Q: What is the target, and how does the starting design sit on it? Here are the sequences.

Target: MERTYVMVKPDGVARGLIGEVVSRLEKKGLTLVGAKLMRIDEALATQHYAEHVGKAFFPDLLAFITSGPVFAMVWEGDEAVAMARLMMGKTNPLEAEQGTIRGDFAVHMNRNVIHGSDSAESAKREIGLFFNDAELLSYEKAIDVWL

Starting minibinder: SEDERKINELIDFLERAANNPDLDHADDTAAALRALLANGASLSRRQRRRFERAMRRIDRLRQ

The predicted pose of the binder on its target:
Amino acid sequence: MERTYVMVKPDGVARGLIGEVVSRLEKKGLTLVGAKLMRIDEALATQHYAEHVGKAFFPDLLAFITSGPVFAMVWEGDEAVAMARLMMGKTNPLEAEQGTIRGDFAVHMNRNVIHGSDSAESAKREIGLFFNDAELLSYEKAIDVWL
Amino acid sequence: SEDERKINELIDFLERAANNPDLDHADDTAAALRALLANGASLSRRQRRRFERAMRRIDRLRQ
Repeated sequence: MERTYVMVKPDGVARGLIGEVVSRLEKKGLTLVGAKLMRIDEALATQHYAEHVGKAFFPDLLAFITSGPVFAMVWEGDEAVAMARLMMGKTNPLEAEQGTIRGDFAVHMNRNVIHGSDSAESAKREIGLFFNDAELLSYEKAIDVWL
Repeated sequence: SEDERKINELIDFLERAANNPDLDHADDTAAALRALLANGASLSRRQRRRFERAMRRIDRLRQ
């Protein structure tokens, strides 16, 4: 089964949206295999945004992602990367459809609540940045018999 | 200006991401551009056209 990294960003955590995000992904049939509330320090944020280091906008990315706690998660399921991104919705919340997380909850164009890995390759990198192998669990859910 | 440099770098990245799905963090860079606009920066007509075109492409390729 494919794994993806999903993170409730500082704006989503501050708004109390962790439970809503978890509920939607779990009800869709994805399996939560790792989760932690954490603060991203500058070293980790620099690794996360490594390709943007040196750009004039990099300090803005850094300041935002380190501005408060995040809820970091790893989800597992068939097509988990694409499924999580579909459920997140478009990055412009005014264009995001109802039923997506951003369409239902993001109200400002510059704050979009959640991050999900862009690709399977990005997911492997991001999971490795935020989680140790010991923090990732395998277990069987009753719904997996039907998936 | 510093804002103009940020805007040009953000649009340049978004255009590259529109053509290369392996580039990471298109969502966050788009949000950073929108944050500059929310804080009073403005796009030229050409910058806006480039940004909007890139975002339509990214939304198709990554969802």

A: The target is nucleoside diphosphate kinase. All structures and binding outcomes here are computed, not measured. The binder's first helix lies against target His52, Ala56 and Phe57. In the following loop, binder Asp24 pairs with target Arg125, and binder His25 rests against target His48 and Tyr49. From the second helix, Asp27 forms salt bridges with target Arg85 and Arg102, and Asp28 with target Lys9. The third helix passes target Lys90.

Q: Is the binder variant with Leu10Ala, Thr29Val and Asp59Glu predicted to strengthen or weaken binding?

A: Predicted to strengthen it greatly, so it becomes the template for further mutations. Binder positions 10 and 29 still touch target Phe57, though 29 leaves target His52, and 59 stays against target Lys90. Valine may suit the aromatic ring better than polar threonine, but the contacts don't explain so large a gain.

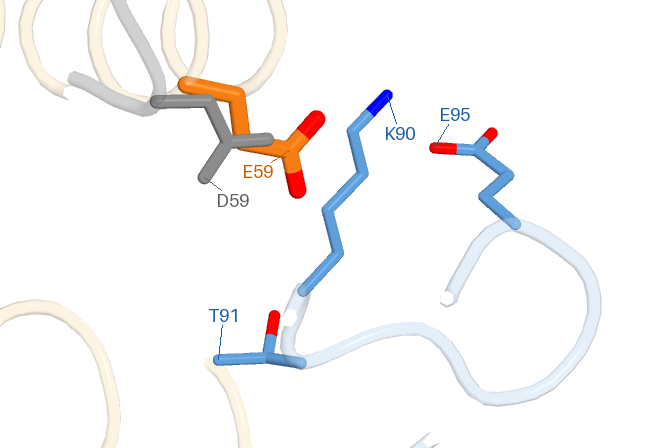
Asp59Glu near target Lys90, Thr91 and Glu95, with the old side chain gray, the new one orange and target residues blue. In every panel, a dashed line is a polar contact in that particular model; some don't hold up in repeat predictions, and the text doesn't count them.

Q: What is the expected outcome of Arg34Glu, Ala35Asp and Leu61Ala relative to the template?

A: Likely improved, and this becomes the template. In the second helix, Asp35 adds a hydrogen bond to target Asn110 and a salt bridge to target Arg111. Binder position 34 leaves target Thr91 and Asn92 but keeps Met109 and Asn110, while binder position 61 has no lasting contact either way. Acids plausibly suit this arginine-bearing loop, though no mutation is isolated.

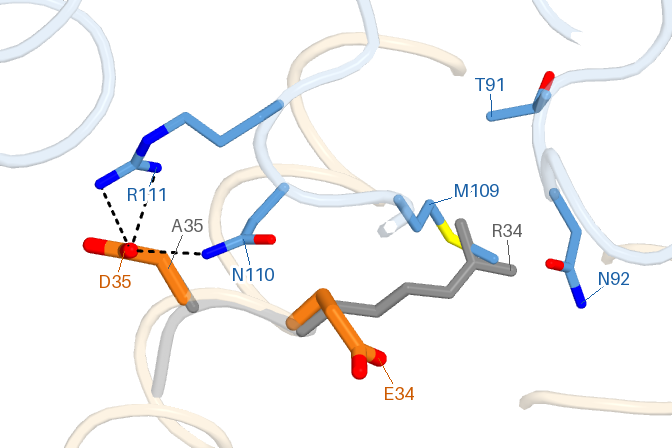
Arg34Glu and Ala35Asp beside target Met109, Asn110 and Arg111.

Q: Glu9Phe, Ala31Ile and Asp35Tyr: good idea or bad idea for binding?

A: Bad idea; predicted binding drops sharply, and the template stays. The binder cannot be placed reliably, so its new contacts are unknown. Tyrosine cannot keep the salt bridge to target Arg111, and the added bulk may crowd target Asn110.

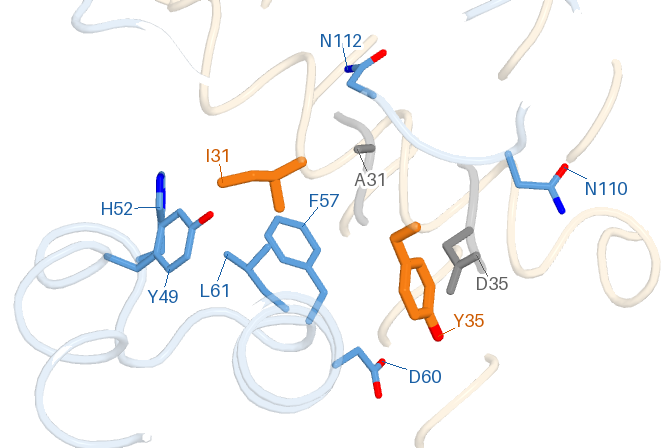
Ala31Ile and Asp35Tyr with target Phe57, Asp60 and Asn110.

Q: What would you anticipate from His25Tyr, Asp27Leu and Ala30Phe?

A: A steep predicted decline, with no dependable bound structure. Leucine removes the charge that paired with target Arg85 and Arg102. Larger rings may also fit poorly where binder His25 met target Tyr49 and binder Ala30 grazed target Thr91.

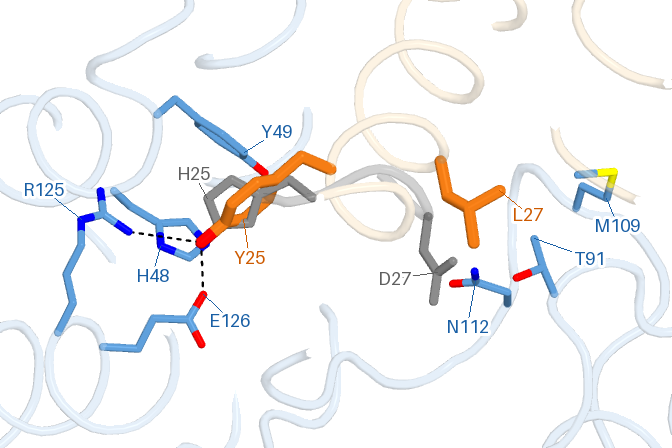
His25Tyr and Asp27Leu with target His48, Tyr49 and Thr91.

Q: Would Phe13Gln, His25Ser and Asp27Glu compromise the binder's hold?

A: Yes, likely severely. Binder Gln13 hydrogen-bonds to target His52, where the ring used to rest, and binder Ser25 loses hydrogen bonds to target His48, Asp118 and Glu126. Binder Glu27 keeps its salt bridges but approaches target Asp118, which may repel it.

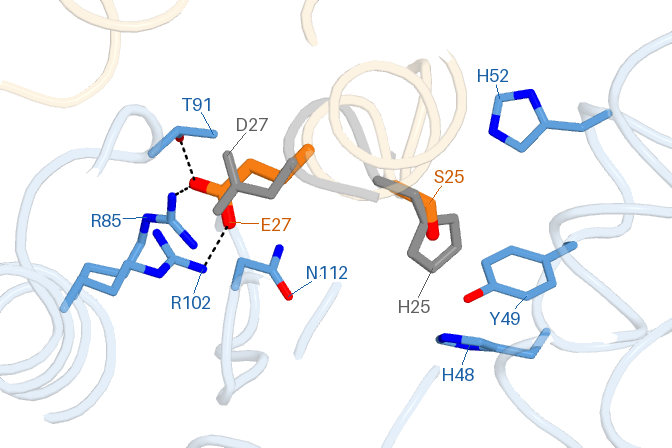
Asp27Glu and His25Ser with target His48, Tyr49, Arg85 and Arg102.

Q: Are Asp28Ile, Val29Thr and Glu34Asn predicted to strengthen or weaken binding?

A: Predicted to weaken it greatly, leaving the binder's placement uncertain. Binder Asp28 paired with target Lys9 and hydrogen-bonded to target Tyr49, and isoleucine can do neither. Threonine also returns a polar group to the position facing target Phe57.

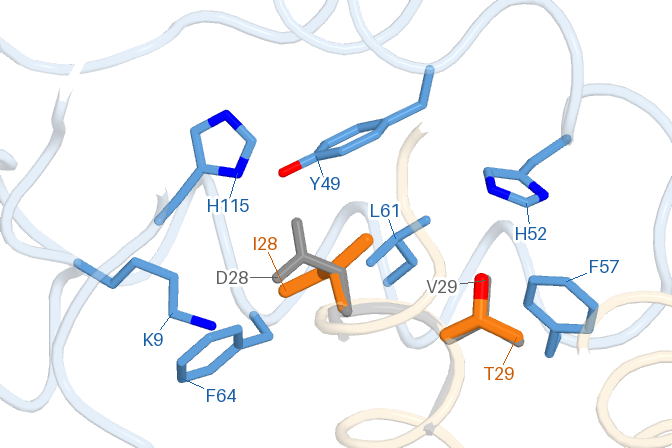
Asp28Ile and Val29Thr with target Lys9, Tyr49 and Phe57.

Q: How should Glu9His, Phe13Lys and Ala31Gly compare with the template?

A: Likely much impaired, with no trustworthy complex to inspect. In the template, Glu9 hydrogen-bonds to the backbone of target Ala56 and Phe13 leans on target His52. Both contacts may suffer, and glycine may loosen the second helix.

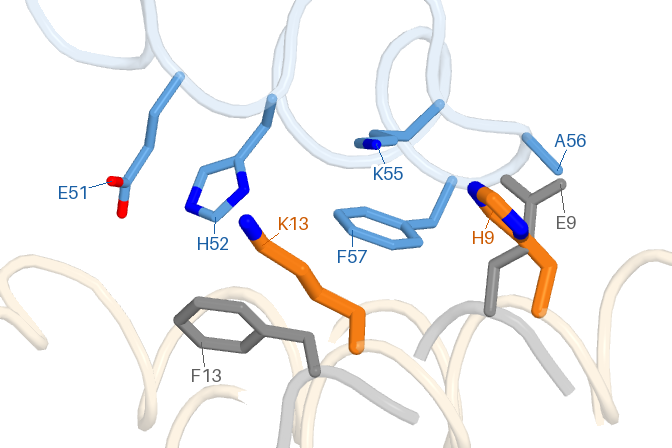
Glu9His and Phe13Lys with target His52, Ala56 and Phe57.

Q: Is combining Lys6Phe, Asp24Thr and Met55Phe a good idea?

A: A bad one; predicted binding drops. Binder Phe6 gains contact with target Phe57 but gives up the salt bridge to target Asp60. Binder Thr24 adds a hydrogen bond to target Glu51 while losing target Ser122 and Arg125, and binder position 55 still meets target Thr91. The lost charge pairs may outweigh the gains.

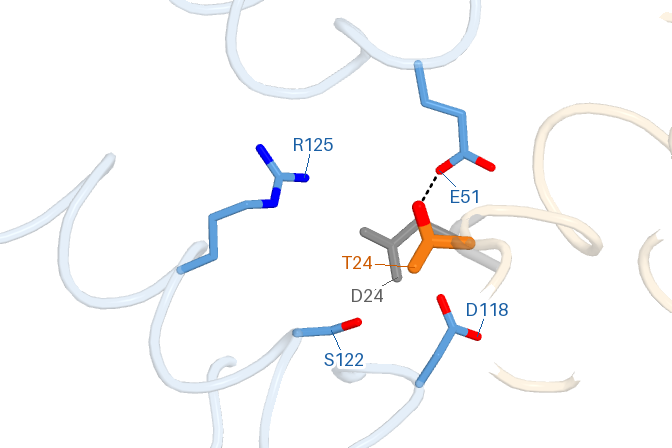
Asp24Thr among target Glu51, Ser122 and Arg125.

Q: What would you expect from a trial of Phe13Ile, Asp24Asn and Ala31Asn?

A: A large decline in modelled binding. Binder Ile13 adds contact with target Lys55 and Phe57, and binder Asn31 hydrogen-bonds to target Asn112. But binder Asn24, similar to aspartate in shape yet neutral, loses target Ser122 and Arg125, again suggesting that the charge matters.

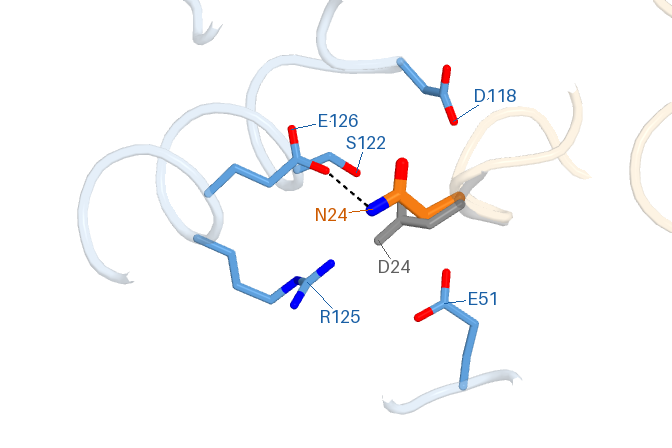
Asp24Asn among target Asp118, Ser122 and Arg125.

Q: Would Phe13Tyr, Leu23Lys and Glu34Leu loosen the hold?

A: Yes, the predicted hold is far weaker. Binder Tyr13 keeps target His52 and adds target Glu51, which also forms a salt bridge with binder Lys23. Binder Leu34 retains target Met109 and Asn110. These contacts don't explain the loss.

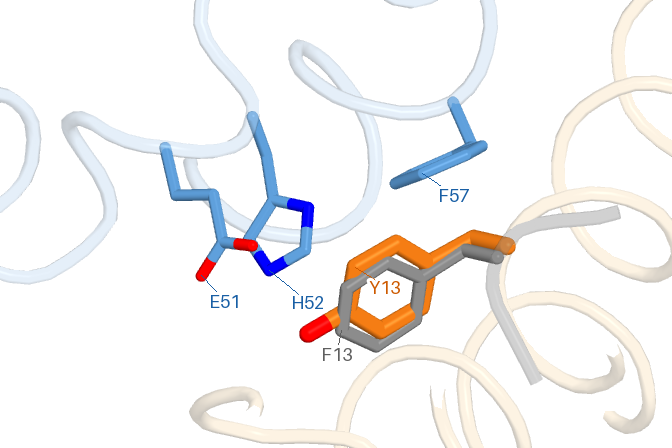
Phe13Tyr beside target Glu51, His52 and Phe57.

Q: Should Asp27Arg, Glu34Gln and Asp35Ser strengthen or weaken binding?

A: They are predicted to weaken it greatly. Binder Arg27 loses the bridges to target Arg85 and Arg102, making only a backbone hydrogen bond to target Asn112. Binder Ser35 loses target Arg111, while Gln34 keeps its neighbours. Removing acids probably spoils the match with these arginines.

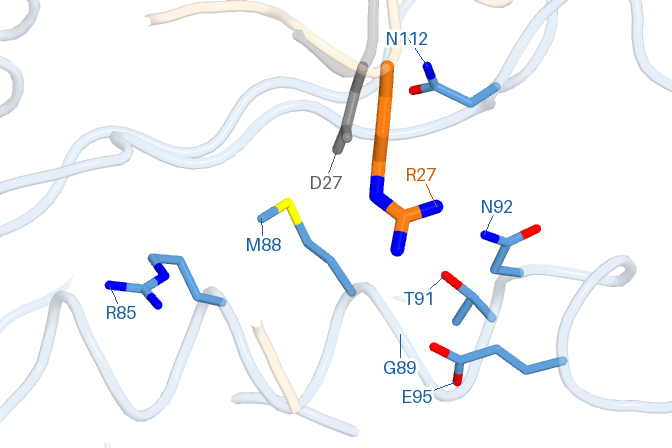
Asp27Arg with target Arg85, Thr91 and Asn112.

Q: What is the expected result of Phe13Leu, Asp22Glu and Glu34Leu?

A: Likely far worse than the template, for no obvious structural reason. Binder Leu13 still touches target His52, Leu34 keeps its partners, and binder position 22 no longer sits near the like charge of target Glu121. As in the Phe13Tyr trial, the effects of positions 13 and 34 cannot be separated.

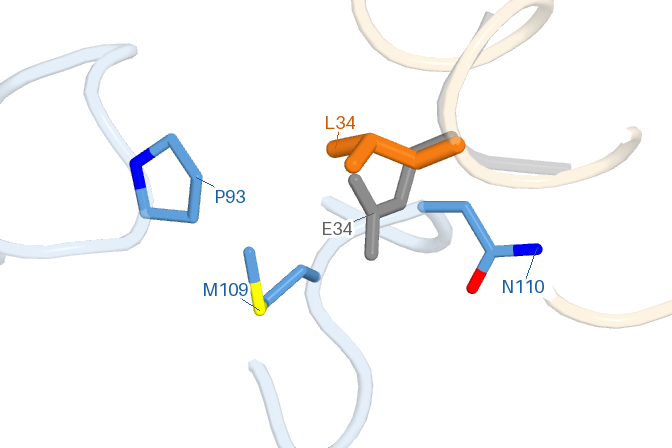
Glu34Leu beside target Pro93, Met109 and Asn110.

Q: Asp22Ala, Ala31Gln and Glu34Asp: good idea or bad?

A: Neither, really. Predicted binding holds steady, and the template is kept. Binder Ala22 sheds the charge near target Glu121. Binder Gln31 reaches target Lys9 and Phe64, and Asp34 hydrogen-bonds to the backbone of target Asn110. Binder His25 loses its hydrogen bond to target His48, perhaps offsetting these gains.

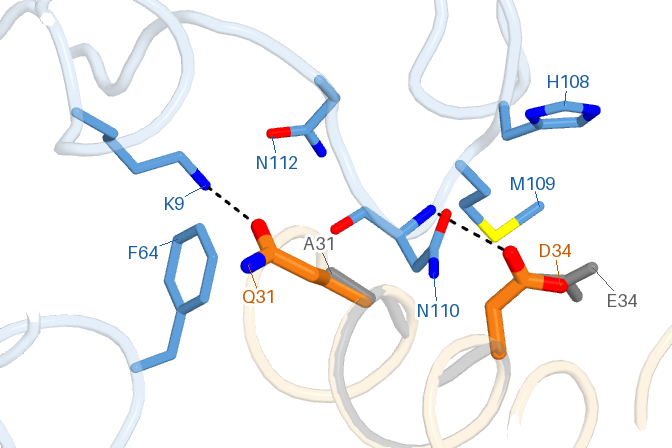
Ala31Gln and Glu34Asp with target Lys9, Phe64 and Asn110.

Q: What do you anticipate with Phe13Asn, His25Met and Asp28Leu?

A: A large predicted decline, with no reliable placement. Methionine lacks the polar ring of binder His25, and leucine cannot pair with target Lys9, so the polar network around target Tyr49 probably suffers.

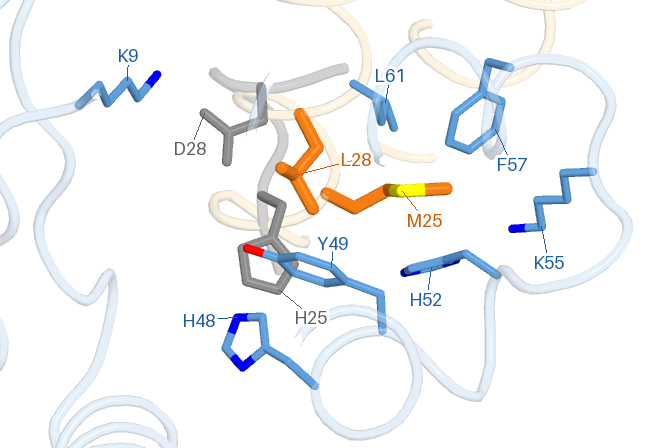
His25Met and Asp28Leu with target Lys9, His48 and Tyr49.

Q: Would Glu2Arg, Phe13Leu and Asp27Glu compromise the hold?

A: Yes, heavily, by prediction. Binder position 2 goes from grazing target Ala56 to no lasting contact, and binder Leu13 adds target Phe57. Binder Glu27 keeps target Arg102 but loses Arg85 and again nears Asp118. Side-chain length may matter here as well as charge, although both Asp27Glu trials also replace Phe13.

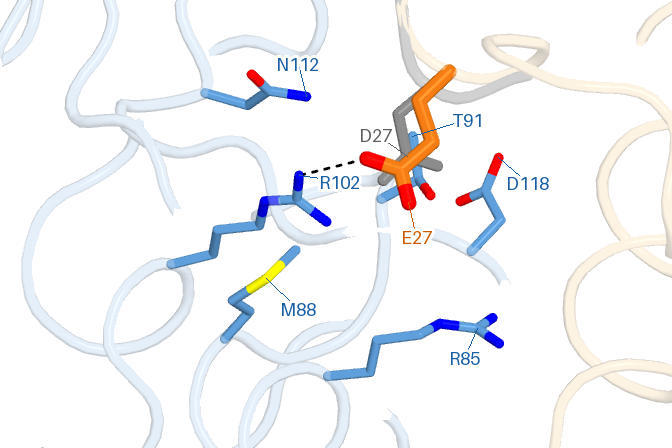
Asp27Glu among target Arg85, Arg102 and Asp118.

Q: Is binding predicted to be stronger or weaker with Phe13Met, Asp27Pro and Ala31Gly?

A: Predicted to be much weaker. Binder Met13 adds target Phe57, but Pro27 loses its salt bridges and Gly31 only brushes target Met109 and Asn110. Proline and glycine may also disturb the second helix.

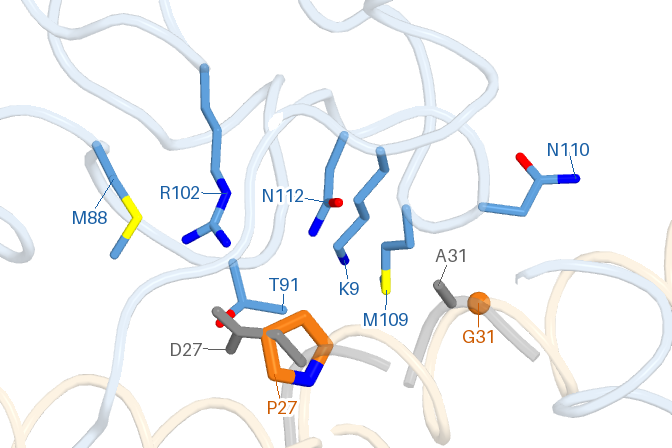
Asp27Pro and Ala31Gly with target Thr91, Arg102 and Asn110.

Q: How are Glu9Ala, Phe13Trp and Asp28Asn expected to fare against the template?

A: Likely far worse, and the bound arrangement is uncertain. Asparagine cannot form the salt bridge to target Lys9. Alanine offers target Phe57 less surface, and tryptophan may be too large beside target His52.

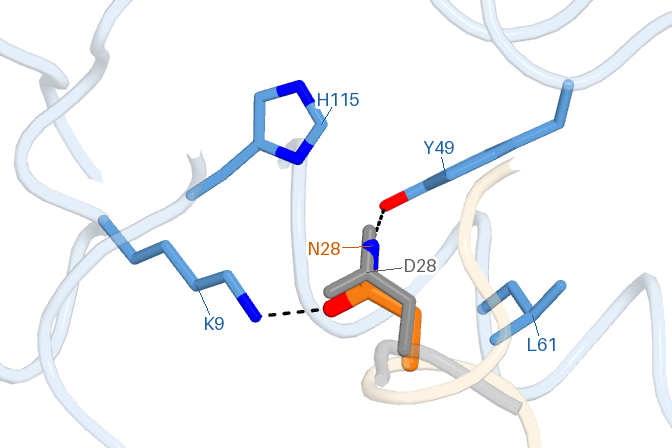
Asp28Asn with target Lys9, Tyr49 and His115.

Q: Are His25Glu, Asp27Ser and Glu34Leu a good idea for binding?

A: No; computed binding falls steeply. Binder Glu25 trades histidine's hydrogen bonds for a salt bridge to target Arg125, close to the potentially repulsive target Glu51 and Glu126. Binder Ser27 loses target Arg85 and Arg102, while Leu34 keeps its contacts.

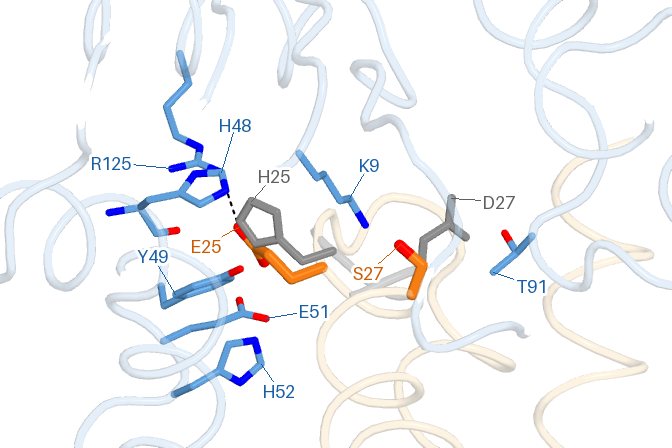
His25Glu and Asp27Ser with target Glu51, Thr91 and Arg125.

Q: What outcome would you anticipate for Phe13Pro, His25Tyr and Glu59Thr?

A: A large predicted decline, without a dependable structure. Proline may kink the first helix, and tyrosine may overfill histidine's site. Threonine may be too short to keep the hydrogen bonds that the template's Glu59 makes to target Thr91.

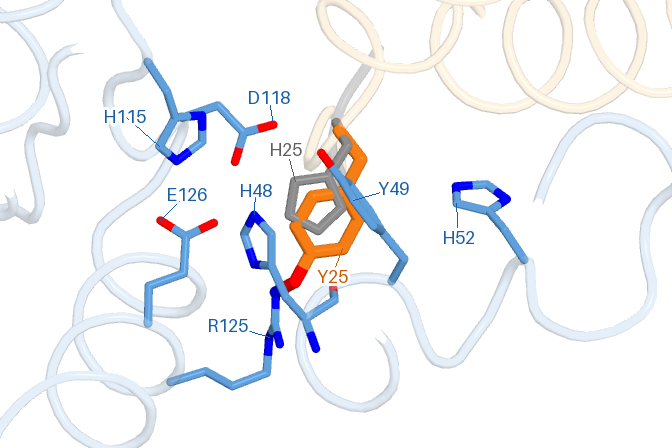
His25Tyr with target His48, Tyr49 and Glu126.

Q: Which design comes out best overall?

A: The one carrying Leu10Ala, Thr29Val, Arg34Glu, Ala35Asp, Asp59Glu and Leu61Ala. It is predicted to bind far better than the start, with a confidently modelled interface.

Its sequence: SEDERKINEAIDFLERAANNPDLDHADDVAAALEDLLANGASLSRRQRRRFERAMRRIERARQ

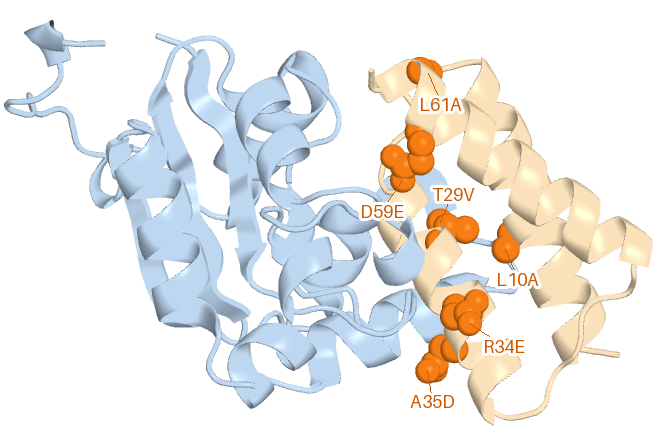
The final complex, with the target pale blue, the binder pale orange and side chains that differ from the start as orange spheres.

Q: What does this target want from a binder?

A: The predictions favor short acids facing its basic residues: binder Asp24 at target Arg125, Asp27 at target Arg85 and Arg102, Asp28 at target Lys9, and Asp35 at target Arg111. They also favor binder His25 against target His48 and Tyr49, Phe13 against target His52, and the small nonpolar Ala10 and Val29 beside target Phe57. Either acid appears acceptable at binder position 34, as does alanine or glutamine at 31.

Every trial combines mutations, so these individual preferences are inferences. Still, the predictions argue against neutralizing those acids, lengthening Asp27, replacing Phe13 or His25, or putting proline or glycine into the contacting helices, even when new contacts appear in exchange.